# Shaping a nanobody against lipoprotein LpqN

## The target and its site

The target is lipoprotein LpqN from Streptomycetaceae, possibly just one domain of it, and the binder is a 125-residue nanobody. Structures and outcomes here all come from computation, not from measurement.

Target sequence: MNPKAAKPQCQPFADLEDLSGAAAPKAVTHLALESKETPGTIHSVSLALLPGDNAAKALEAARKALPSCGDFAETTDDPAPEESSTVEYALTGGAGYDLGDDALSLAFGTDGLYSIVVTVVRVGPVLVRGMSVNVFGPPPAAIPEAVMKAQVDKVAAITRPAH

Starting nanobody: EVQLQASGGGFVQPGGSLRLSCAASGYISNIRYMGWFRQAPGKEREFVSAISSDSSGDTYYADSVKGRFTISRDNSKNTVYLQMNSLRAEDTATYYCAPEAVVYRGGRLVVIIYWGQGTQVTVSS

Folding the sequences together gives this model.
């Protein structure tokens, strides 16, 4: 994908959405889940270990940029079949779940089928990212807090207890 | 290569019925749903109905068609059907069948919709 934001100052959102650029991990795993509560909504949890303090920097950069990035557009160099290479979103954000060391929530809204909801929690150098899409039309529900908490607790147990 | 052939459209009076079919040739891996979408002139494509590709066969409907439309499949013929009853003028649209896959491209969860050829449904008095 390698998305590039049309406004350079908005690149942190493309990076968090794709786990690329400044948010590129040195190790990552993904798990997909279907929502029982909202038909057509599919959730993904990603556990991404970033080098150095890049996880903290990625969230800080996104939070600082958010007020200027409500009109968000990004271009990819290898779009999926049937996908436009450039997509425009109405981007909104908020504090996210009260979990881990830091958190951010993002909604990439469209007037079509491609709206995305992202919630990110940082635990040390690790980003726990929930991502949601809906294949039937309505904007997706966010990944449930309980699902995020379970993953955050696992990561915290590994990364924190002794150094 | 995958080809999707939607058929069964036509002209019908309000209150009438039509049955659409969509036959697939070829193979698409990672398909989660077989869907029907529609697009009226000057409007965005909208979801109509879907059936899960897994053994559950769970079905889904937009509120505007619930109770009037029924989706089904015949796996032996690799075909999905949409039975449309009690048709209204508002159902006039081009109807598309669309298998849907959900995959990772890079670090992003991507919905891939494989659009078939459309078939025209016109409901007029």
């Amino acid at each position: 994908m390698n998305p590039k934001a049309a406004k350079p100052q908005c690149q942190p959102f493309a990076d968090l959405e794709d786990l690329s650029g400044a948010a590129a991990p040195k190790a990552v795993t993904h798990l997909a889940l279907e929502s029982k509560e909202t038909p057509g909504t599919i959730h993904s949890v990603s556990l991404a270990l970033l080098p150095g303090d890049n996880a903290a920097k990625a969230l800080e950069a996104a939070r600082k940029a958010l007020p200027s990035c409500g009109d968000f557009a990004e271009t990819t160099d290898d779009p999926a079949p049937e996908e436009s290479s450039t997509v425009e979103y109405a981007l909104t954000g908020g504090a996210g779940y009260d979990l881990g060391d830091d958190a951010l929530s993002l909604a990439f809204g469209t007037d079509g089928l491609y709206s995305i909801v992202v919630t990110v929690v940082r635990v040390g150098p690790v980003l726990v990212r929930g991502m949601s899409v809906n294949v039937f039309g309505p904007p997706p529900a966010a990944i449930p807090e309980a699902v995020m908490k379970a993953q955050v607790d696992k990561v915290a147990a590994i990364t924190r207890p002794a150094h | 290569e995958v080809q999707l052939q939607a058929s069964g459209g036509g002209f019908v009076q309000p209150g009438g019925s039509l049955r659409l079919s969509c036959a697939a040739s070829g193979y698409i891996s990672n398909i989660r749903y077989m869907g029907w979408f529609r697009q009226a002139p000057g409007k965005e494509r909208e979801f109509v109905s879907a059936i899960s590709s897994d053994s559950s066969g769970d079905t889904y409907y937009a509120d505007s068609v619930k109770g009037r439309f029924t989706i089904s499949r015949d796996n032996s013929k690799n075909t999905v059907y949409l039975q449309m009853n009690s048709l209204r003028a508002e159902d006039t649209a081009t109807y598309y069948c669309a298998p849907e896959a959900v995959v990772y491209r890079g670090g992003r969860l991507v919905v891939i919709i494989y659009w078939g050829q459309g078939t025209q449904v016109t409901v007029s008095s």

Numbering runs sequentially along each chain, without an antibody scheme. On the target, the site spans strands bearing His30, Ile42, Ser44, Arg129, Met131 and Val133. Around them lie a helical stretch with Glu17 and Asp18, an acidic loop from Asp78 to Glu83, and a hydrophobic loop patch of Leu113, Tyr114, Val135 and Phe136.

The nanobody lays CDR3 across the strands, while CDR1, CDR2 and framework residues meet the patch. Each trial makes replacements in the running best, initially the starting nanobody.

## CDR3 over the central strands

Trial 1. Y104D+G106L+L109V+V110E, compared with the running best, is predicted to reduce affinity sharply. Beforehand, the binder's Tyr104 lies against target His30 and hydrogen-bonds to Ser44, while its Leu109 covers target Ile42, Ser44, Met131 and Val133. The variant cannot be placed with confidence, so its contacts are unknown. Smaller side chains at both positions and added acids near an acidic rim are plausible causes, but cannot be separated.

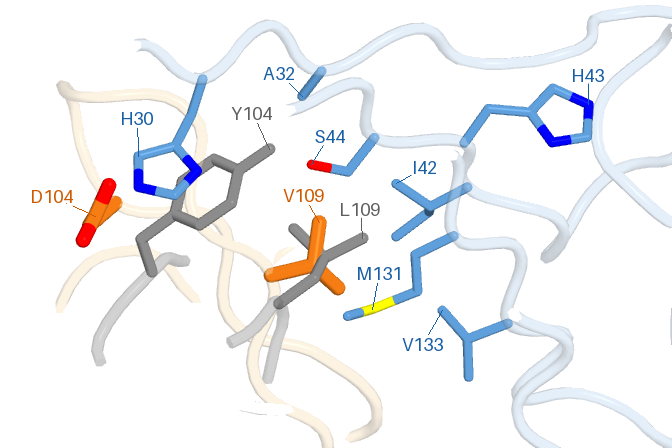
L109V and Y104D near target His30, Ser44 and Met131, with old side chains gray, new ones orange and target residues blue. These views use one predicted model apiece and draw its polar contacts as dashes; the description keeps to bonds found in a majority of the models.

Trial 2. The Y104W replacement leaves predicted affinity about the same. Tryptophan still rests on target His30 and Ser44, although the hydrogen bond to Ser44 disappears and binder Leu109 loses target Val133. That bond seems dispensable when a large ring covers the surface. Tyrosine stays.

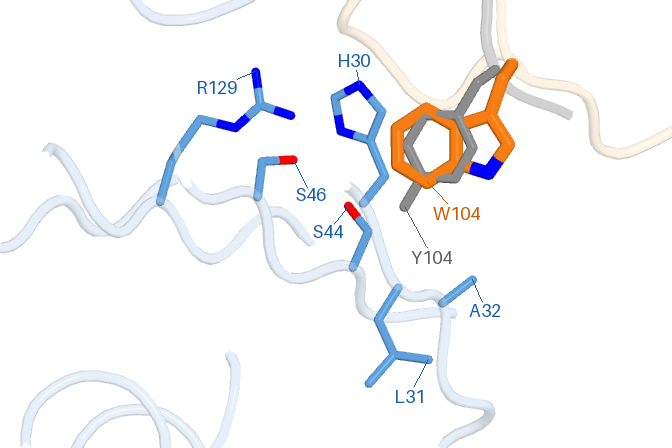
Y104W beside target His30 and Ser44.

## The flanks of CDR3 and their neighbours

Trial 3. For I113Y, the computed verdict is beneficial. The binder's isoleucine only grazes target Leu113 and Tyr114. Tyrosine sits firmly against both, reaches Val135 and hydrogen-bonds to its backbone. A ring with a polar tip plausibly suits a greasy patch with an exposed backbone group. I113Y enters the running best.

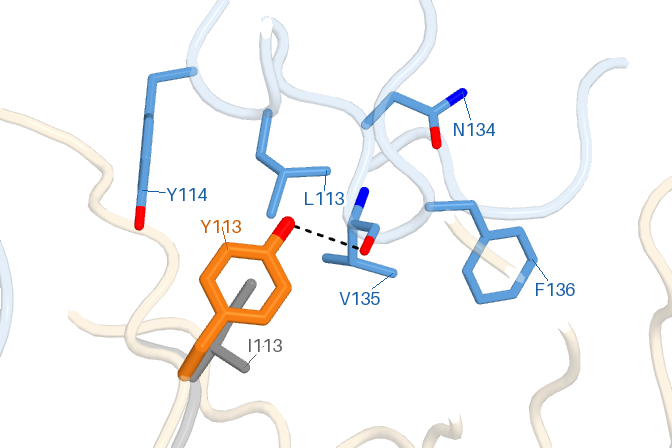
I113Y among target Leu113, Tyr114 and Val135.

Trial 4. The modelled grip of G107A+V111L+I112V+Y113F loosens greatly. The binder's Gly107 makes backbone hydrogen bonds to target Asp18 and Arg129; alanine keeps only the Arg129 link and leans on Leu19. Binder Phe113, lacking the hydroxyl, loses the bond to target Val135 and most of its packing. Binder Leu111 adds contact with target Tyr114, while Val112 eases off target Pro81. The lost hydrogen bonds may matter, but no replacement is isolated.

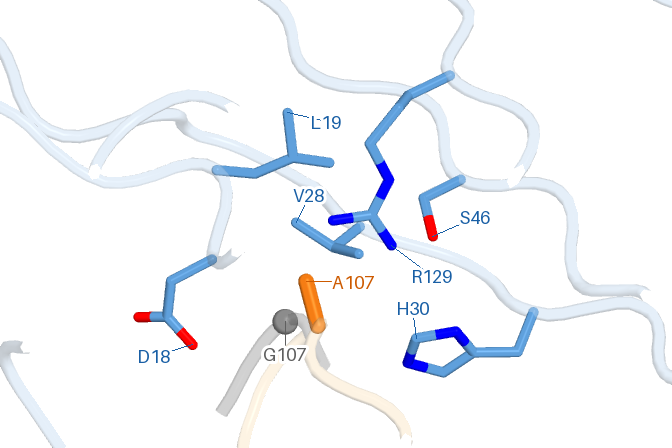
G107A near target Asp18, Leu19 and Arg129.

Trial 5. E100I is predicted to enhance affinity. In the running best, the binder's glutamate only skims target Val135 and Phe136, whereas isoleucine settles against Val135. Removing a charge from beside hydrophobic side chains probably helps, despite a few contacts lost elsewhere in CDR3. E100I is carried forward alongside I113Y.

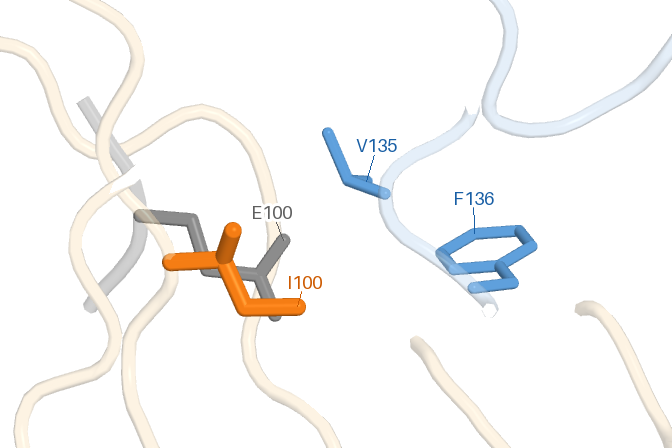
E100I beside target Val135 and Phe136.

Trial 6. The Y104R replacement has little effect on expected affinity. Arginine keeps contact with target His30 and hydrogen-bonds to both His30 and Ser44, but brings its positive charge near target Arg129. Added bonding and repulsion may roughly cancel. The running best keeps tyrosine.

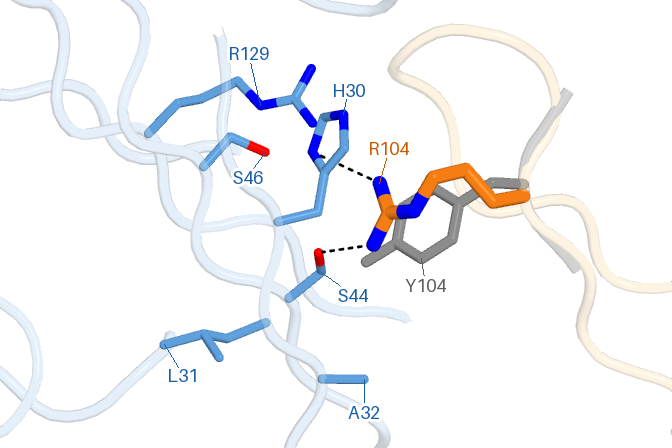
Y104R near target His30, Ser44 and Arg129.

Trial 7. For G106L+G107R+Y113H+Y114F, the computed verdict is strongly detrimental. Binder Arg107 spreads over target Asp18, Leu19 and His30, while binder Tyr104 loses its His30 contact and Ser44 bond, suggesting crowding. Binder His113 keeps the bond to target Val135 but loses target Tyr114. Binder Leu106 gains a backbone bond to target His30, and Phe114 still meets target Glu82. New contacts evidently need not add up to a better interface.

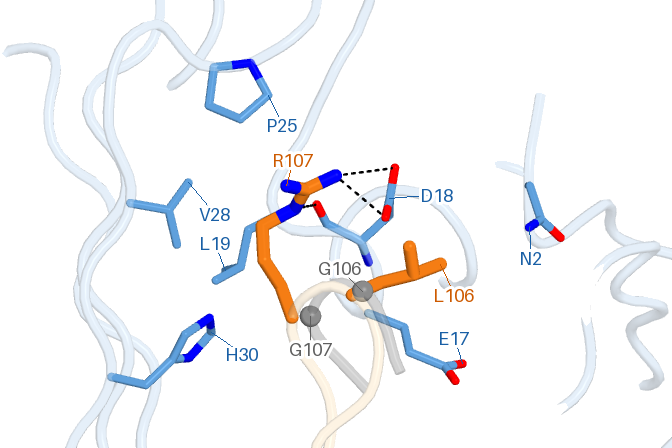
G107R and G106L near target Asp18, Leu19 and His30.

Trial 8. The predicted grip of Y113L loosens greatly. The binder's leucine retains contact with target Leu113 but loses Tyr114 and the bond to the Val135 backbone. Further off, binder Phe37 leaves target Leu113 and binder Tyr104 leaves target Ser44. Since isoleucine also does worse than tyrosine here, hydrophobicity alone seems insufficient; reach and a polar tip probably count.

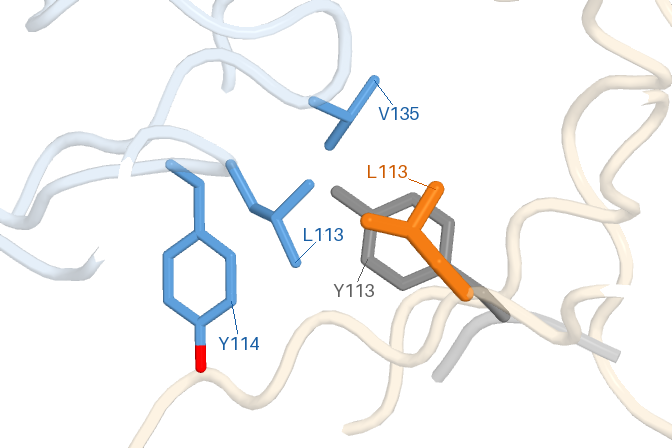
Y113L beside target Leu113, Tyr114 and Val135.

Trial 9. I100E+Y104P+G107S+Y113F is predicted to cut affinity severely. Binder Pro104 has no lasting contact where tyrosine met target His30 and Ser44, and binder Phe113 keeps its packing without the bond to target Val135. Binder Glu100 returns a charge to the side of Val135. Binder Ser107 finds hydrogen bonds to target Asp18, Leu19 and Arg129, but the combination has several possible liabilities.

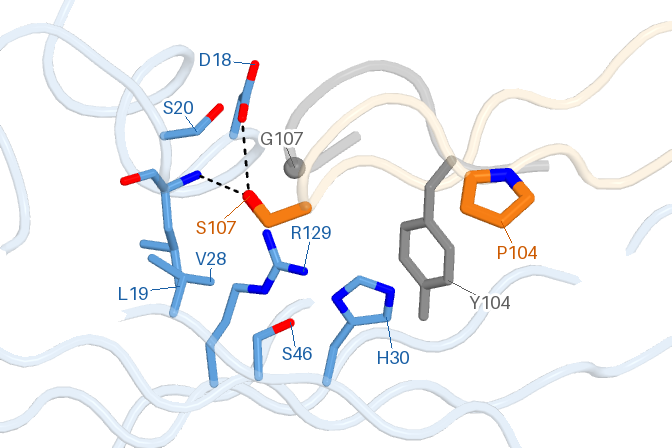
G107S and Y104P near target Asp18, Leu19 and His30.

Trial 10. The I100V replacement compromises predicted affinity. Both side chains touch target Val135, so the contacts alone do not explain the drop. Isoleucine's extra carbon may bury more surface, which would fit its advantage over both the smaller valine and the charged glutamate.

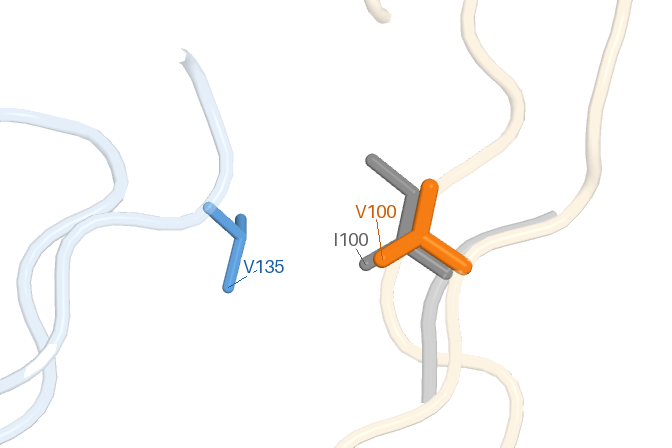
I100V beside target Val135.

## The CDR3 tip and the acidic rim

Trial 11. For V110K, the computed verdict is detrimental. Valine brushes target Glu83, and lysine might seem a natural partner for that acid, yet it makes no persistent contact. Meanwhile binder Gly107 loses its backbone bonds to target Asp18. The loop may shift, gaining a salt bridge from binder Arg108 to target Glu74 but seating less well overall.

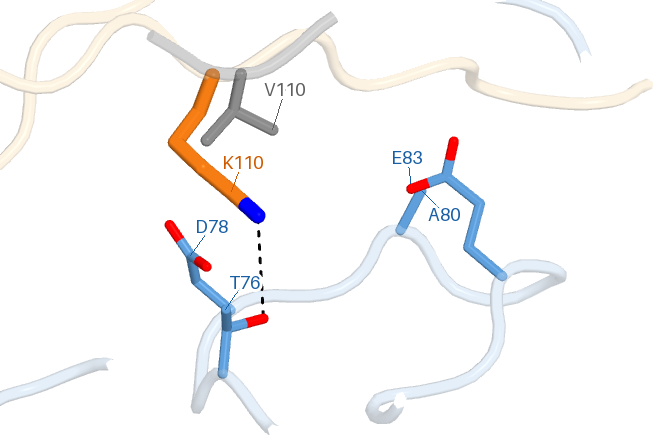
V110K near target Asp78 and Glu83.

Trial 12. The modelled grip of R108N loosens. Arginine lies along target Glu17 and Asp18 and forms a salt bridge with Glu83. Asparagine keeps the packing and hydrogen-bonds to target Arg129 and the Glu17 backbone, but cannot form that bridge. Although binder Arg105 takes over Glu83, Gly107 again lets go of target Asp18. A long, positive side chain seems better suited to these acids.

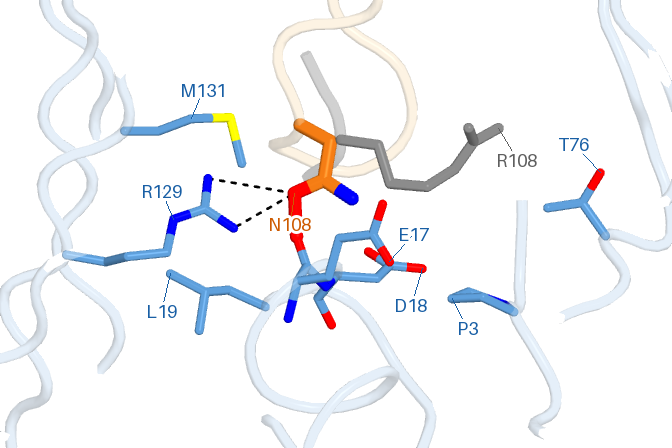
R108N among target Glu17, Asp18 and Arg129.

Trial 13. G107N+V111P+I112L+Y113N is predicted to preserve affinity. Binder Asn107 keeps backbone bonds to target Asp18 and Arg129, adds a bond to His30, and nestles against Leu19 and Val28. Binder Pro111 covers the same residues as valine, and Leu112 sits more firmly on target Ala80 and Pro81. Binder Asn113 bonds to target Tyr114 but gives up Leu113 and Val135. Gains may offset losses, and the set is not kept.

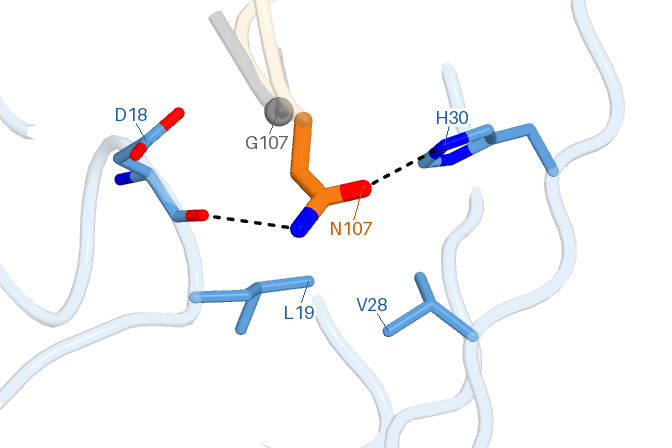
G107N among target Asp18, Leu19, Val28 and His30.

Trial 14. The Y33F+G107P+L109I+V111I combination leaves expected affinity roughly unchanged. Binder Phe33 and Ile111 keep their predecessors' contacts, and Ile109 adds target Ser44, which binder Tyr104 loses. Binder Pro107 trades the bonds to target Asp18 for contact with Leu19 and Val28, while keeping the Arg129 link. Losing those bonds is therefore not always costly, perhaps because packing can compensate. Nothing is carried forward.

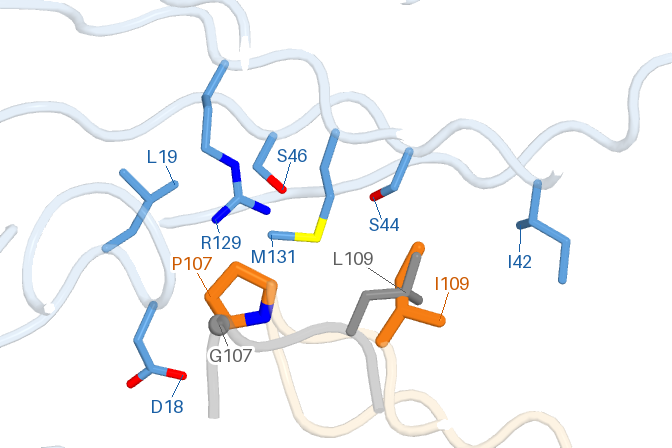
G107P and L109I near target Leu19, Ser44 and Met131.

Trial 15. For G106Y, the computed verdict is detrimental. Glycine lightly touches target Asp18 and His30, while tyrosine reaches out to Met1. Binder Gly107 loses its bonds to target Asp18, and binder Tyr104 loses packing against target Ser44. A bulky residue may distort this part of the loop, consistent with the poor showing of both combinations containing G106L.

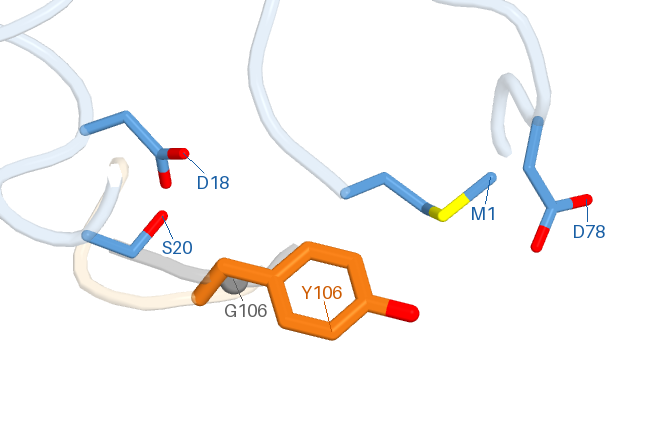
G106Y near target Met1 and Asp18.

Trial 16. The predicted grip of Y104R+G107N+V111P+I112L tightens. Binder Arg104 and Asn107 both hydrogen-bond to target His30, and Asn107 also links to Asp18, Leu19 and Arg129. Binder Pro111 keeps target Tyr114 and Val133 but not Val135, while Leu112 lies along target Ala80, Glu82 and Glu83. Binder Arg108 gains a salt bridge to target Asp18, as binder Arg32 loses one to Glu34.

Unlike trial 13, this set keeps binder Tyr113 and adds Y104R, which is neutral alone. Retaining tyrosine may let the other gains show, though no single replacement can be credited. All four enter the running best.

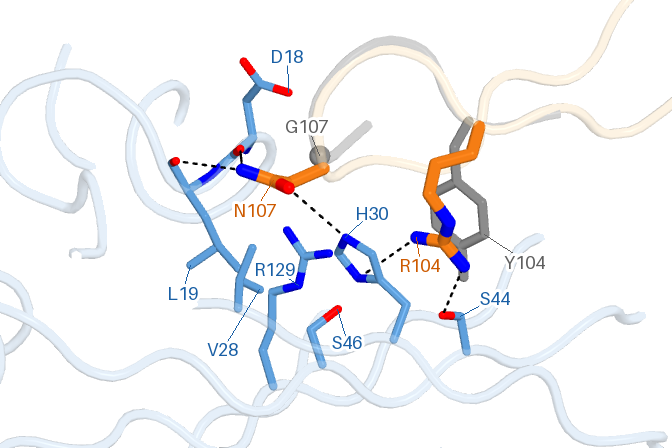
G107N and Y104R near target Asp18, His30, Ser44 and Arg129.

## CDR2, CDR1 and the strand contacts

Trial 17. S52A is predicted to leave affinity much as it is. Neither serine nor alanine at this CDR2 position keeps contact with the target, so removing the hydroxyl presumably changes little. Serine stays.

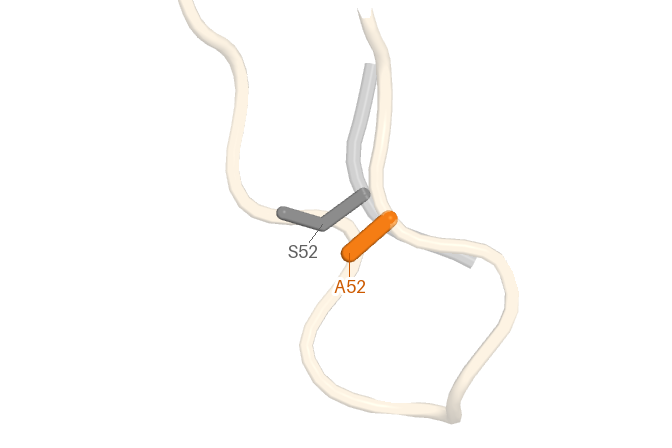
S52A, with no target residue close enough to be drawn.

Trial 18. The R32L+Y33I+R104P+L109R combination severely compromises predicted affinity. Binder Leu32 still meets target Ile42, but Ile33 keeps only Phe136, losing Gly40 and Val135. Binder Pro104 abandons target His30 and Ser44. Binder Arg109 loses target Met131 and only grazes Ser44 and Val133, plausibly because a charge suits this largely nonpolar spot poorly. The blame cannot be divided among them.

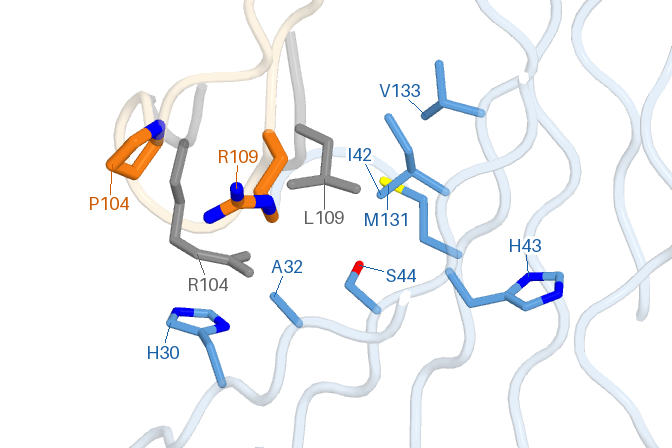
L109R and R104P near target His30, Ser44, Met131 and Val133.

## What the target wants

The best design comes from trial 16 and carries E100I+Y104R+G107N+V111P+I112L+I113Y. It is predicted to bind far better than the start, with a confidently modelled interface.

Final nanobody: EVQLQASGGGFVQPGGSLRLSCAASGYISNIRYMGWFRQAPGKEREFVSAISSDSSGDTYYADSVKGRFTISRDNSKNTVYLQMNSLRAEDTATYYCAPIAVVRRGNRLVPLYYWGQGTQVTVSS

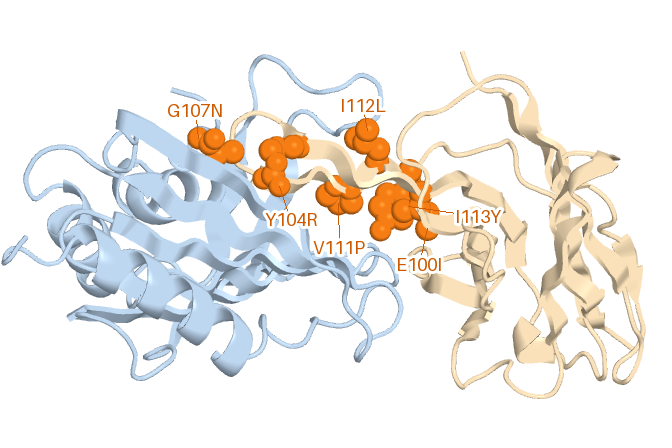
The whole final complex, with the target pale blue, the binder pale orange and side chains that differ from the start as orange spheres.

The clearest preferences lie at the hydrophobic patch. The predictions favor tyrosine at binder position 113, touching target Leu113 and bonding to the Val135 backbone, and isoleucine at binder position 100 against Val135. Binder Tyr33, Phe37, Phe47 and Tyr60 surround the patch with aromatic rings, though none is tested alone.

Over the strands, the predictions favor a large side chain at binder position 104, where tyrosine, tryptophan and arginine perform similarly, and apparently a leucine-sized hydrophobe at 109. Toward the acidic rim they favor the binder's Gly106, Arg108 and Val110, with Asn107, Pro111 and Leu112 supported only as part of a group.

They argue against aliphatic residues at binder position 113, glutamate or valine at 100, bulk at 106, asparagine at 108 and lysine at 110. Proline or aspartate at 104 and valine or arginine at 109 are suspect, but appear only in combinations. Throughout, a new contact is best judged by what it costs the rest of CDR3.